# Design review: a minibinder against an NAD(P)-dependent dehydrogenase

The target is a bacterial NAD(P)-dependent dehydrogenase of the short-subunit alcohol dehydrogenase family.

Target sequence: MTDDASATAAAQLIEEQAGRLDVLVNNAAIAGGMPQEPTRVDPATIRTVVETNVIGVIRVTNTMMPLLRRSASPRIVNMSSSVGSLTRQAGPAAEQTAGPVAVAYAPSKTFLNAVTLQYARELSGTNILINAGCPGYVATDLNGFRGVRTPEQGAAIAVKLATLPDDGPTGQFFNDTGVVPW

Starting binder sequence: MKKDEDESEEERLRRIADESPGPMLFPFPPKEKRKKKEKVIRKLMKEGGYGKSILEVYEEIRKEFE

This is the structural model for those sequences.
């Protein structure tokens, strides 16, 4: 749950001290606990997870938008997850490569991906770069197919997207090795 | 606070993500103070902003750039 009063207070302080905001990293998220199989989940869990992982991101982004528009080089990074990739969820061996069945968490990241694209479409023609980052649940041969990365490893994509040059990508989904399919 | 000895590595990392810090706010362009921004992002994602409000995380960031 994003704190509206705290977001507004932060925006007011940033306006007073700097007059603009240049980088927003939306990292707050909850997993929602278990069980999350669709046939067993408490619907309230889904609401709580969506409220934090999606609605809260929209709330914070919109609160900061006036300050972001004043930046000469604004960057918005939405921390998502590869479990939100519909391509991977629907692909071969999804159960081994797309994380456990989780009807609150995984679709919340899919929803955040969709929100990221709608912002990118609205902000087309502006200087704002907005992208989704994956901290890296991707299984690889190098990590023995476990596909789970540490929080420190997940920071690399956040750093890269937050520091993109002005001609960098927007409206895309990345991990630290490249483009992640939607 | 909760321990979970039966927790898989994947479940542990998902729980840590559940405790991720709130939004990080930098009033510094991408080119300015880039190395310090990188260090702060890595620090906050590693250590977390667990239990901190958006304003508290921003104030912590601001102190790092004193």
């Amino acid at each position: 749950m994003t704190d509206d009063a705290s977001a507004t207070a932060a925006a007011q302080l940033i306006e007073e001290q700097a007059g603009r905001l240049d980088v927003l990293v939306n990292n707050a998220a909850i997993a929602g606990g278990m069980p999350q199989e669709p046939t067993r989940v408490d619907p309230a869990t889904i609401r709580t997870v969506v409220e934090t992982n999606v609605i809260g991101v929209i709330r914070v982004t919109n609160t900061m938008m006036p300050l972001l528009r004043r930046s000469a080089s604004p960057r918005i990074v939405n921390m998502s997850s590869s479990v939100g990739s519909l391509t991977r969820q629907a692909g071969p061996a999804a159960e081994q490569t797309a994380g456990p069945v989780a009807v609150a968490y995984a679709p919340s990241k899919t929803f955040l991906n969709a929100v990221t694209l709608q912002y990118a479409r609205e902000l087309s023609g502006t200087n704002i770069l907005i992208n989704a980052g994956c901290p890296g649940y991707v299984a690889t041969d190098l990590n023995g197919f476990r596909g789970v990365r540490t929080p420190e490893q997940g920071a690399a994509i956040a750093v890269k997207l937050a520091t993109l040059p002005d001609d960098g990508p927007t409206g895309q989904f990345f991990n630290d090795t490249g483009v992640v399919p939607w | 606070m909760k321990k979970d000895e039966d927790e898989s590595e994947e479940e542990r990392l998902r729980r840590i993500a559940d405790e991720s810090p709130g939004p990080m706010l930098f009033p510094f362009p991408p080119k300015e103070k880039r190395k310090k921004k990188e260090k702060v992002i890595r620090k906050l994602m590693k250590e977390g902003g667990y239990g901190k409000s958006i304003l508290e995380v921003y104030e912590e960031i601001r102190k790092e750039f004193e």

All structures and binding outcomes here are a model's predictions, not measurements.

1. Against the target, changing Phe28 to Lys makes for a far worse predicted binder than the starting design, which is the template until a candidate improves on it. Phe28 lies in a binder loop, its backbone hydrogen-bonded to target Asp22. With lysine, the binder has no reliable placement. A backbone bond does not explain this, though the aromatic ring may help hold the loop in shape. Phe28 stays.

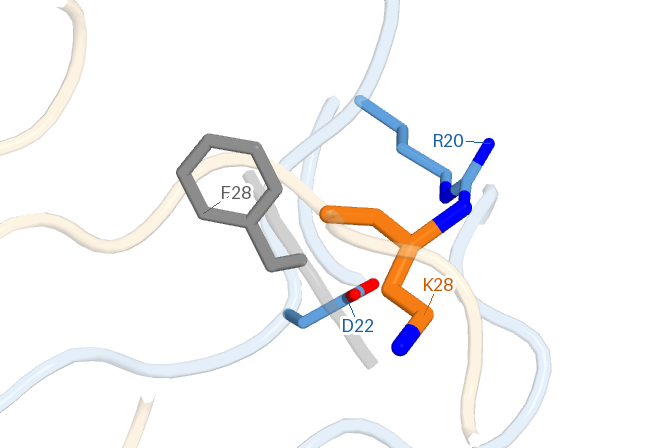
Phe28 to Lys, with the old side chain in gray, the new one in orange, and target Arg20 and Asp22 in blue. Only one of the repeated predictions is pictured each time, with dashes for its possible hydrogen bonds; the discussion ignores those that don't recur across predictions.

2. If Pro27 is changed to Arg, the binder is predicted to bind the target far worse. Pro27 follows the binder's strand and rests against target Ala18; after the replacement, the model cannot settle on a bound arrangement. A long, charged side chain probably suits this small nonpolar contact poorly, and proline's rigidity is lost too. The template is unchanged.

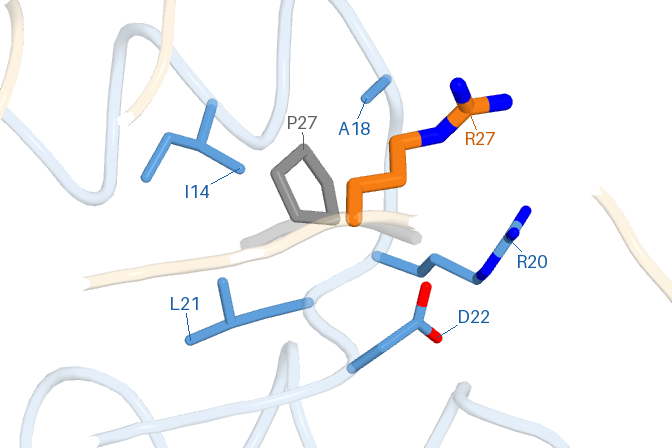
Pro27 to Arg, with target Ile14, Ala18, Arg20, Leu21 and Asp22.

3. In this binder, changing Phe26 to Glu and Leu55 to Phe greatly reduces predicted binding. In the template, strand residue Phe26 pairs its backbone with target Asp22 and Val23 and leans on Val23. Leu55, in the binder's third helix, touches target Ala9 and Ala10 and makes a backbone hydrogen bond to Ser6. The candidate has no dependable pose. A charge beside Val23 is a plausible cause, but the two effects cannot be separated. Neither replacement is kept.

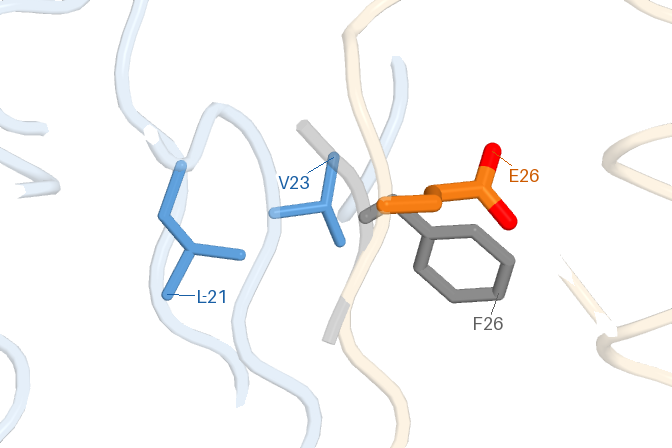
Phe26 to Glu, with target Leu21 and Val23.

4. The binder with Glu10 changed to Ile is expected to bind the target far less avidly than the template. Glu10, in the first helix, has no stable contact with the target, and isoleucine only grazes target Leu13. Elsewhere, binder Met45 gains contact with target Asn27, while binder Ser53 loses its hydrogen bond to target Ser6. These small changes do not readily explain so large a drop. Glu10 stays.

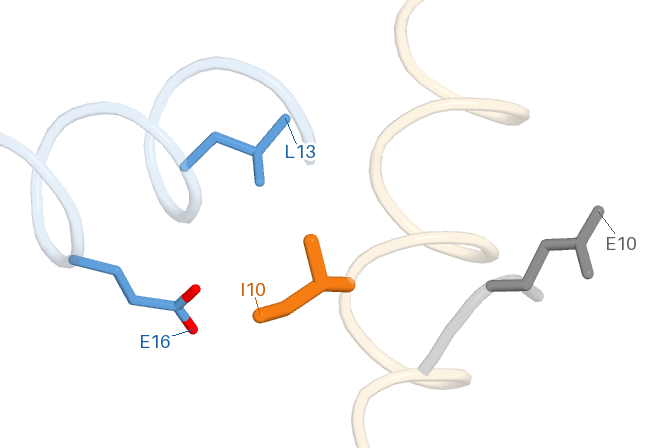
Glu10 to Ile, with the old binder laid onto the new pose beside target Leu13 and Glu16.

5. Against the target, changing Arg14 to Phe and Ile41 to Phe makes for a worse predicted binder. Position 14 makes no lasting contact in either form. Ile41, in the second helix, sits against target Val159, and phenylalanine also reaches target Val25, Ala155 and Ala158. Meanwhile, binder Met45 trades target Ala155 for Pro151. The ring may crowd this patch despite touching more of it, although the replacement at 14 could also be responsible. Both are dropped.

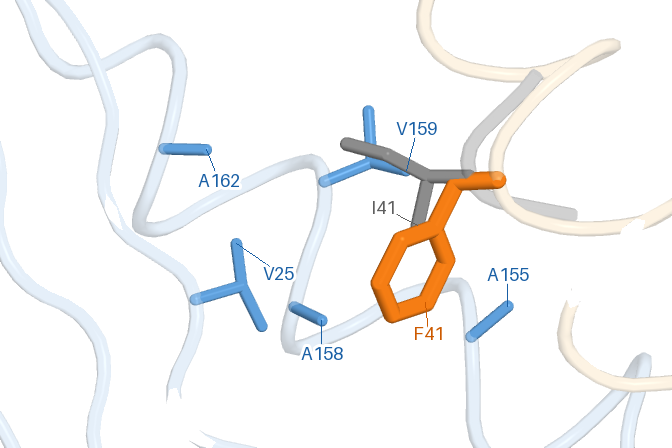
Ile41 to Phe, with target Val25, Ala155, Ala158, Val159 and Ala162.

6. If Phe26 is changed to Ile, the binder is predicted to bind worse. Isoleucine preserves the backbone pairing with target Asp22 and Val23 and the packing against Val23, but the binder shifts. Its Arg34 gains a hydrogen bond to the backbone of target Thr163, while its Ser53, Ile54 and Leu55 lose theirs to target Ser6. The phenyl ring may therefore help seat the strand and third helix together. Phe26 stays.

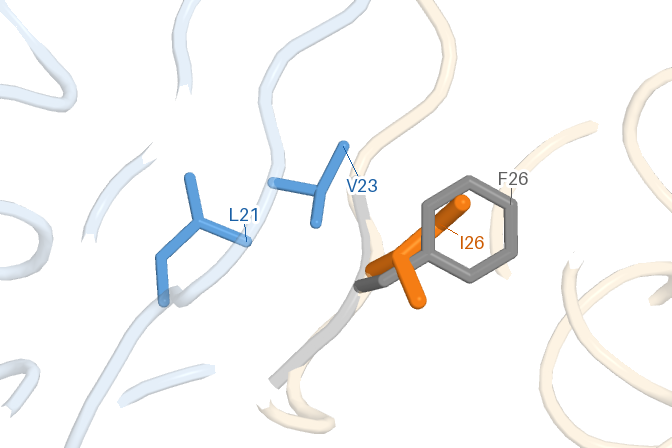
Phe26 to Ile, with target Leu21 and Val23.

7. In this binder, changing Pro23 to Val and Met24 to Val sharply reduces modelled binding. Loop position 23 still touches target Val60, and strand position 24 keeps its backbone pairing with target Val25 while adding packing there. The pose moves, however. Binder Gly22 pairs with target Asn27 and binder Leu13 meets target Thr48, but binder Lys46 leaves target Glu152 and binder Asp18 approaches target Asp3. Repulsion between the aspartates, or a looser loop without proline, may outweigh the gains. Neither replacement is carried forward.

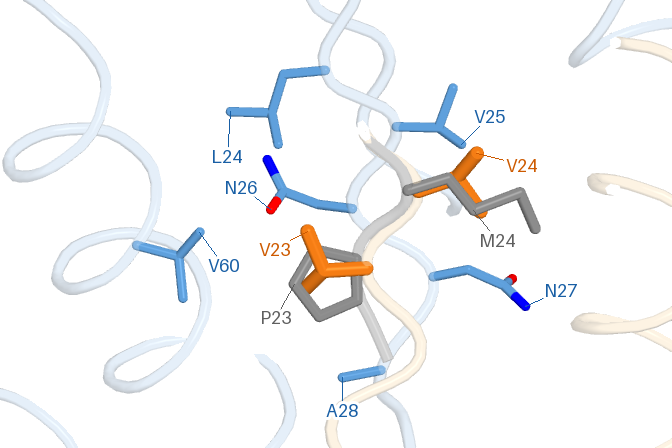
Pro23 to Val and Met24 to Val, with target Leu24 through Ala28 and Val60.

8. The binder with Phe28 changed to Tyr and Pro30 to Ile is expected to bind more avidly than the template. Tyr28 retains both an aromatic ring and the backbone hydrogen bond to target Asp22. Ile30 keeps proline's contacts with target Ser73 and Arg75, though here it misses Thr163. The gains appear at their loop neighbors: binder Pro27 now meets target Ile14 and Leu21, and binder Pro29 meets target Arg20. The loop seems to settle more closely, with neither replacement separately creditable. This candidate becomes the template.

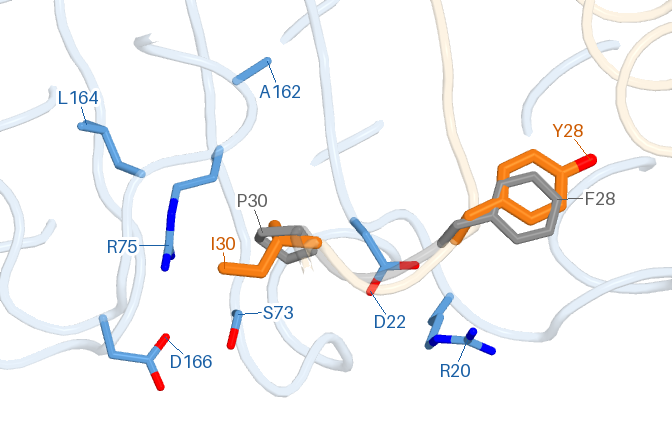
Phe28 to Tyr and Pro30 to Ile, with target residues including Arg20, Asp22, Ser73 and Arg75.

9. Against the target, changing Ser20 to Pro and Gly22 to Ala makes for a better predicted binder. Both lie in the loop before the strand. Ser20 touches target Asn27 and Ala28 and pairs with the backbone of Ala29, whereas proline lies against target Ala28, Ile30 and Thr52. Position 22 only brushes the target in either form. Binder Pro21 exchanges its backbone bond with target Ala28 for packing, and binder Met24 leaves target Asn27. A stiffer, less polar loop may more than repay the lost hydrogen bonds. Both replacements enter the template.

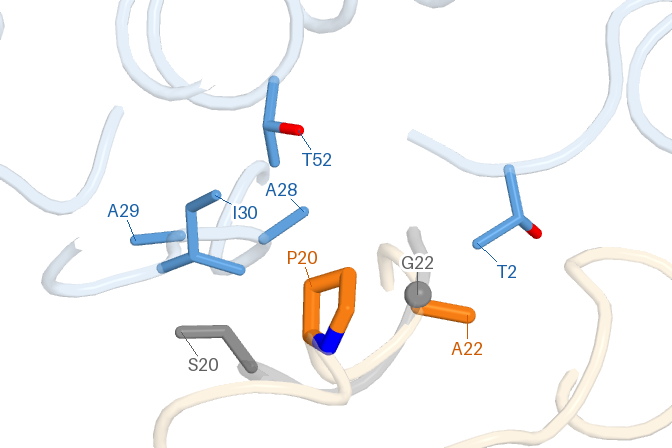
Ser20 to Pro and Gly22 to Ala, with the old binder laid onto the new pose near target Ala28, Ala29, Ile30 and Thr52.

10. If Ile30 is changed to Met and Leu55 to Met, the binder is predicted to bind about equally well. In the current template Ile30 touches target Ser73, Arg75 and Thr163, and methionine does the same. Met55 keeps leucine's contacts with target Ser6, Ala9 and Ala10 and extends to Leu13. Both exchanges conserve nonpolar character, which fits the level outcome. Neither is adopted.

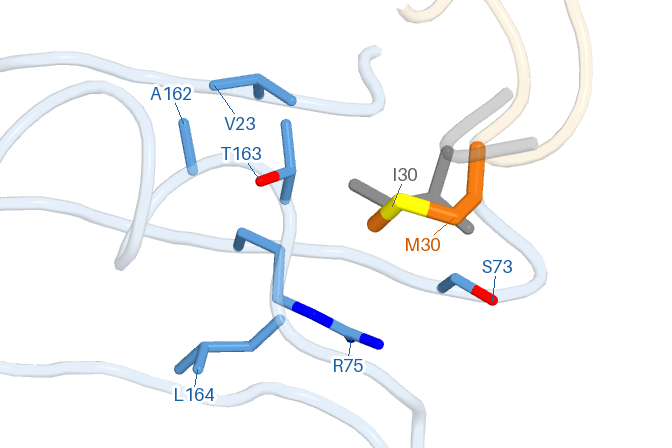
Ile30 to Met, with target residues including Val23, Ser73, Arg75 and Thr163.

11. In this binder, changing Arg34 to Gln does not appreciably alter predicted binding. Arg34, in the second helix, both lies against target Thr163 and hydrogen-bonds to it; glutamine keeps only the packing. The bond apparently adds little, perhaps because water can satisfy the same groups. The template keeps Arg34.

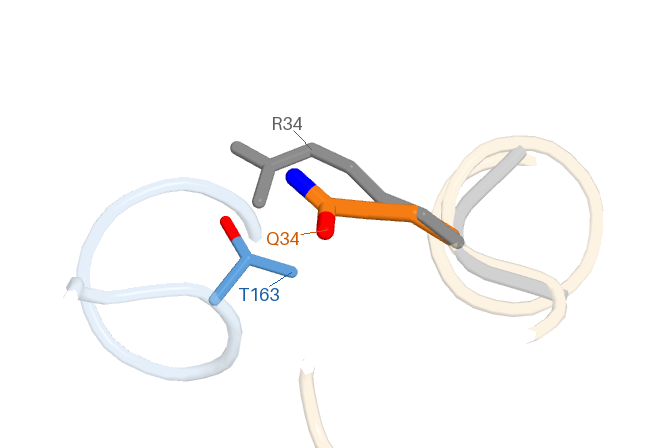
Arg34 to Gln, with target Thr163.

12. The binder with Lys37 changed to Tyr is expected to bind more avidly than the template. From the second helix, lysine scarcely reaches target Val23, whereas tyrosine rests against both Val23 and Thr163. Binder Ile30 also trades target Ser73 for Val23, while binder Pro23 and Pro29 lose contact with target Met1 and Arg20, respectively. A broad ring probably covers the methyl groups of valine and threonine better than a flexible, charged chain does. Tyr37 joins the template.

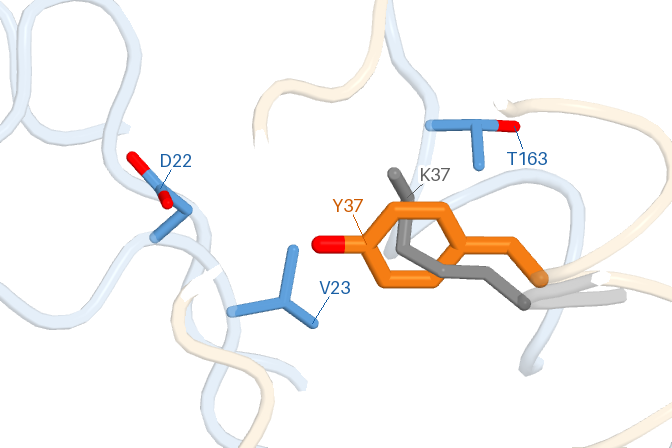
Lys37 to Tyr, with target Asp22, Val23 and Thr163.

13. Against the target, changing Arg62 to Tyr makes for an essentially unchanged binder in the prediction. Arg62, in the third helix, touches target Gln17 and hydrogen-bonds to it. Tyrosine keeps the contact without the bond, which may be dispensable because binder Tyr58 also bonds to that glutamine. Arg62 stays.

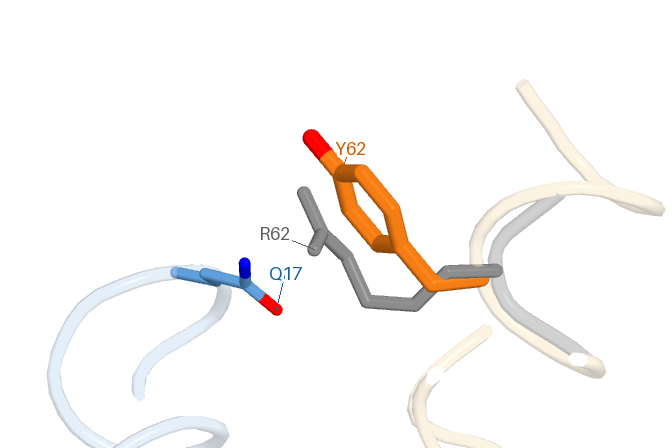
Arg62 to Tyr, with target Gln17.

14. If Lys46 is changed to Arg, the binder is predicted to bind about as well as before. In this template Lys46, in the second helix, only skims target Glu152, and arginine makes similarly faint contact with target Pro151. The charge is conserved and neither side chain engages much, which probably accounts for the result. The replacement is not kept.

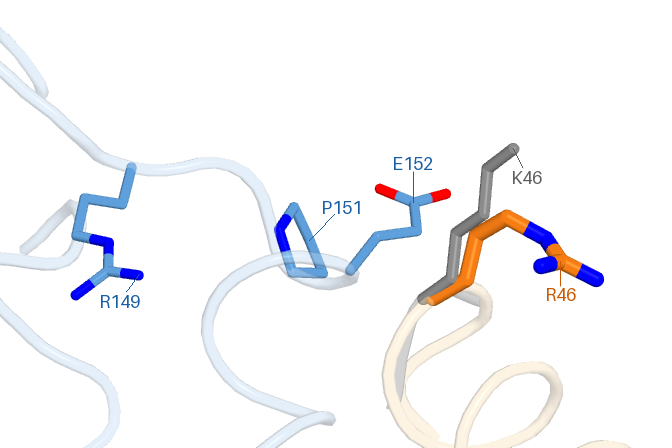
Lys46 to Arg, with target Arg149, Pro151 and Glu152.

15. In this binder, changing Leu55 to Gly leaves computed binding about the same. Leucine covers target Ala9 and Ala10, while glycine makes no persistent contact; elsewhere, binder Pro29 regains target Arg20. Packing against these alanines appears to contribute little, or its loss is offset by the loop contact. The template retains Leu55.

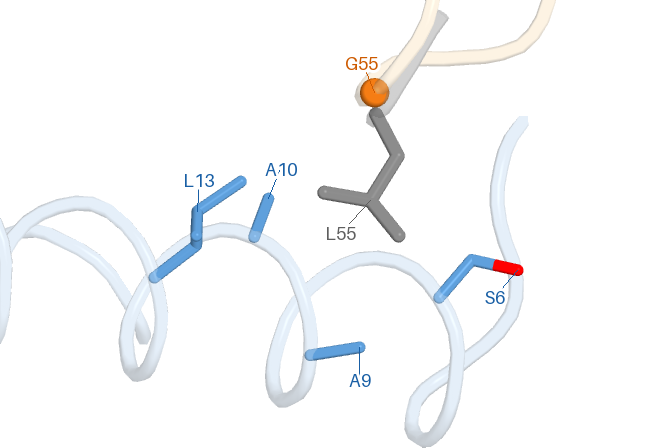
Leu55 to Gly, with target Ser6, Ala9, Ala10 and Leu13.

16. The binder with Leu25 changed to Glu and Phe26 to Tyr is expected to bind far less avidly than the template. Leu25 points from the strand into a hydrophobic cluster of target Ile14, Leu21 and Met64, while Phe26 pairs with target Asp22 and Val23. The candidate cannot be placed with any certainty. Burying a carboxylate in that cluster is the likelier cause, but neither replacement is tested alone. Both are discarded.

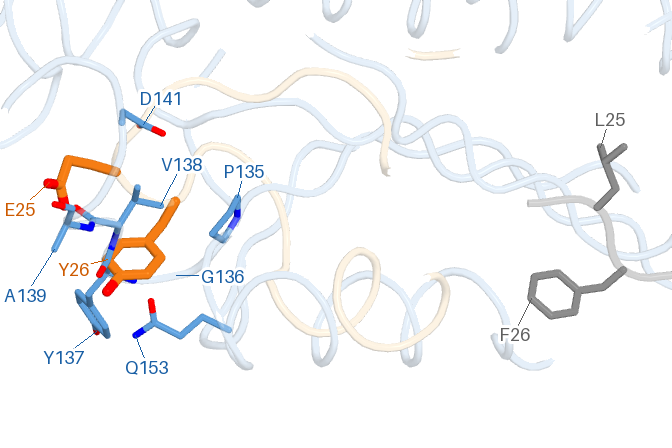
Leu25 to Glu and Phe26 to Tyr, with the candidate laid onto the template's pose and target Pro135 through Ala139, Asp141 and Gln153 drawn.

The best design is candidate 12, which has a confidently modelled interface and is predicted to bind far better than the start. It carries Ser20 to Pro, Gly22 to Ala, Phe28 to Tyr, Pro30 to Ile and Lys37 to Tyr.

Final binder sequence: MKKDEDESEEERLRRIADEPPAPMLFPYPIKEKRKKYEKVIRKLMKEGGYGKSILEVYEEIRKEFE

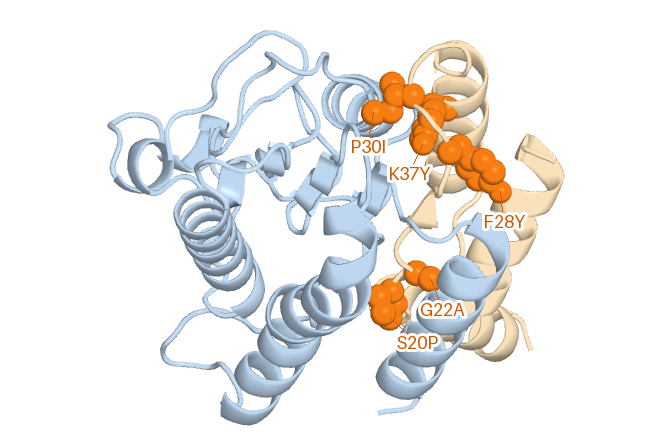
The final complex, with the target in pale blue, the binder in pale orange and the side chains that differ from the start as orange spheres.

The predictions favor a binder built around a short nonpolar strand, with Met24 and Phe26 pairing with the backbone of target Asp22, Val23 and Val25. Leu25 fits against target Ile14, Leu21 and Met64, and phenylalanine is preferred to isoleucine at 26. Before the strand, the model favors a stiff loop, with Pro20 and Ala22 introduced together and Pro23 on target Val60. After it, the preference is for proline at 27 and the combination of aromatic Tyr28 and nonpolar Ile30.

In the second helix, the predictions favor tyrosine at 37 over target Val23 and Thr163, the only gain traced to a single replacement. Binder Ile41 and Met45 supply aliphatic packing around target Ala155, Ala158 and Val159, and binder Arg42 forms a salt bridge with target Glu152. In the third helix, Ile54 meets target Ser6 and Ala7, and Tyr58 meets target Leu13, Ile14 and Gln17. Positions 42, 45, 54 and 58 are untested, while 34, 46, 55 and 62 each tolerate a replacement.

The predictions argue against positive charge at 27 or 28 and, for unclear reasons, isoleucine at 10. On the weaker evidence of paired replacements, they also disfavor glutamate in the strand, valines at 23 and 24, and phenylalanines at 14 and 41.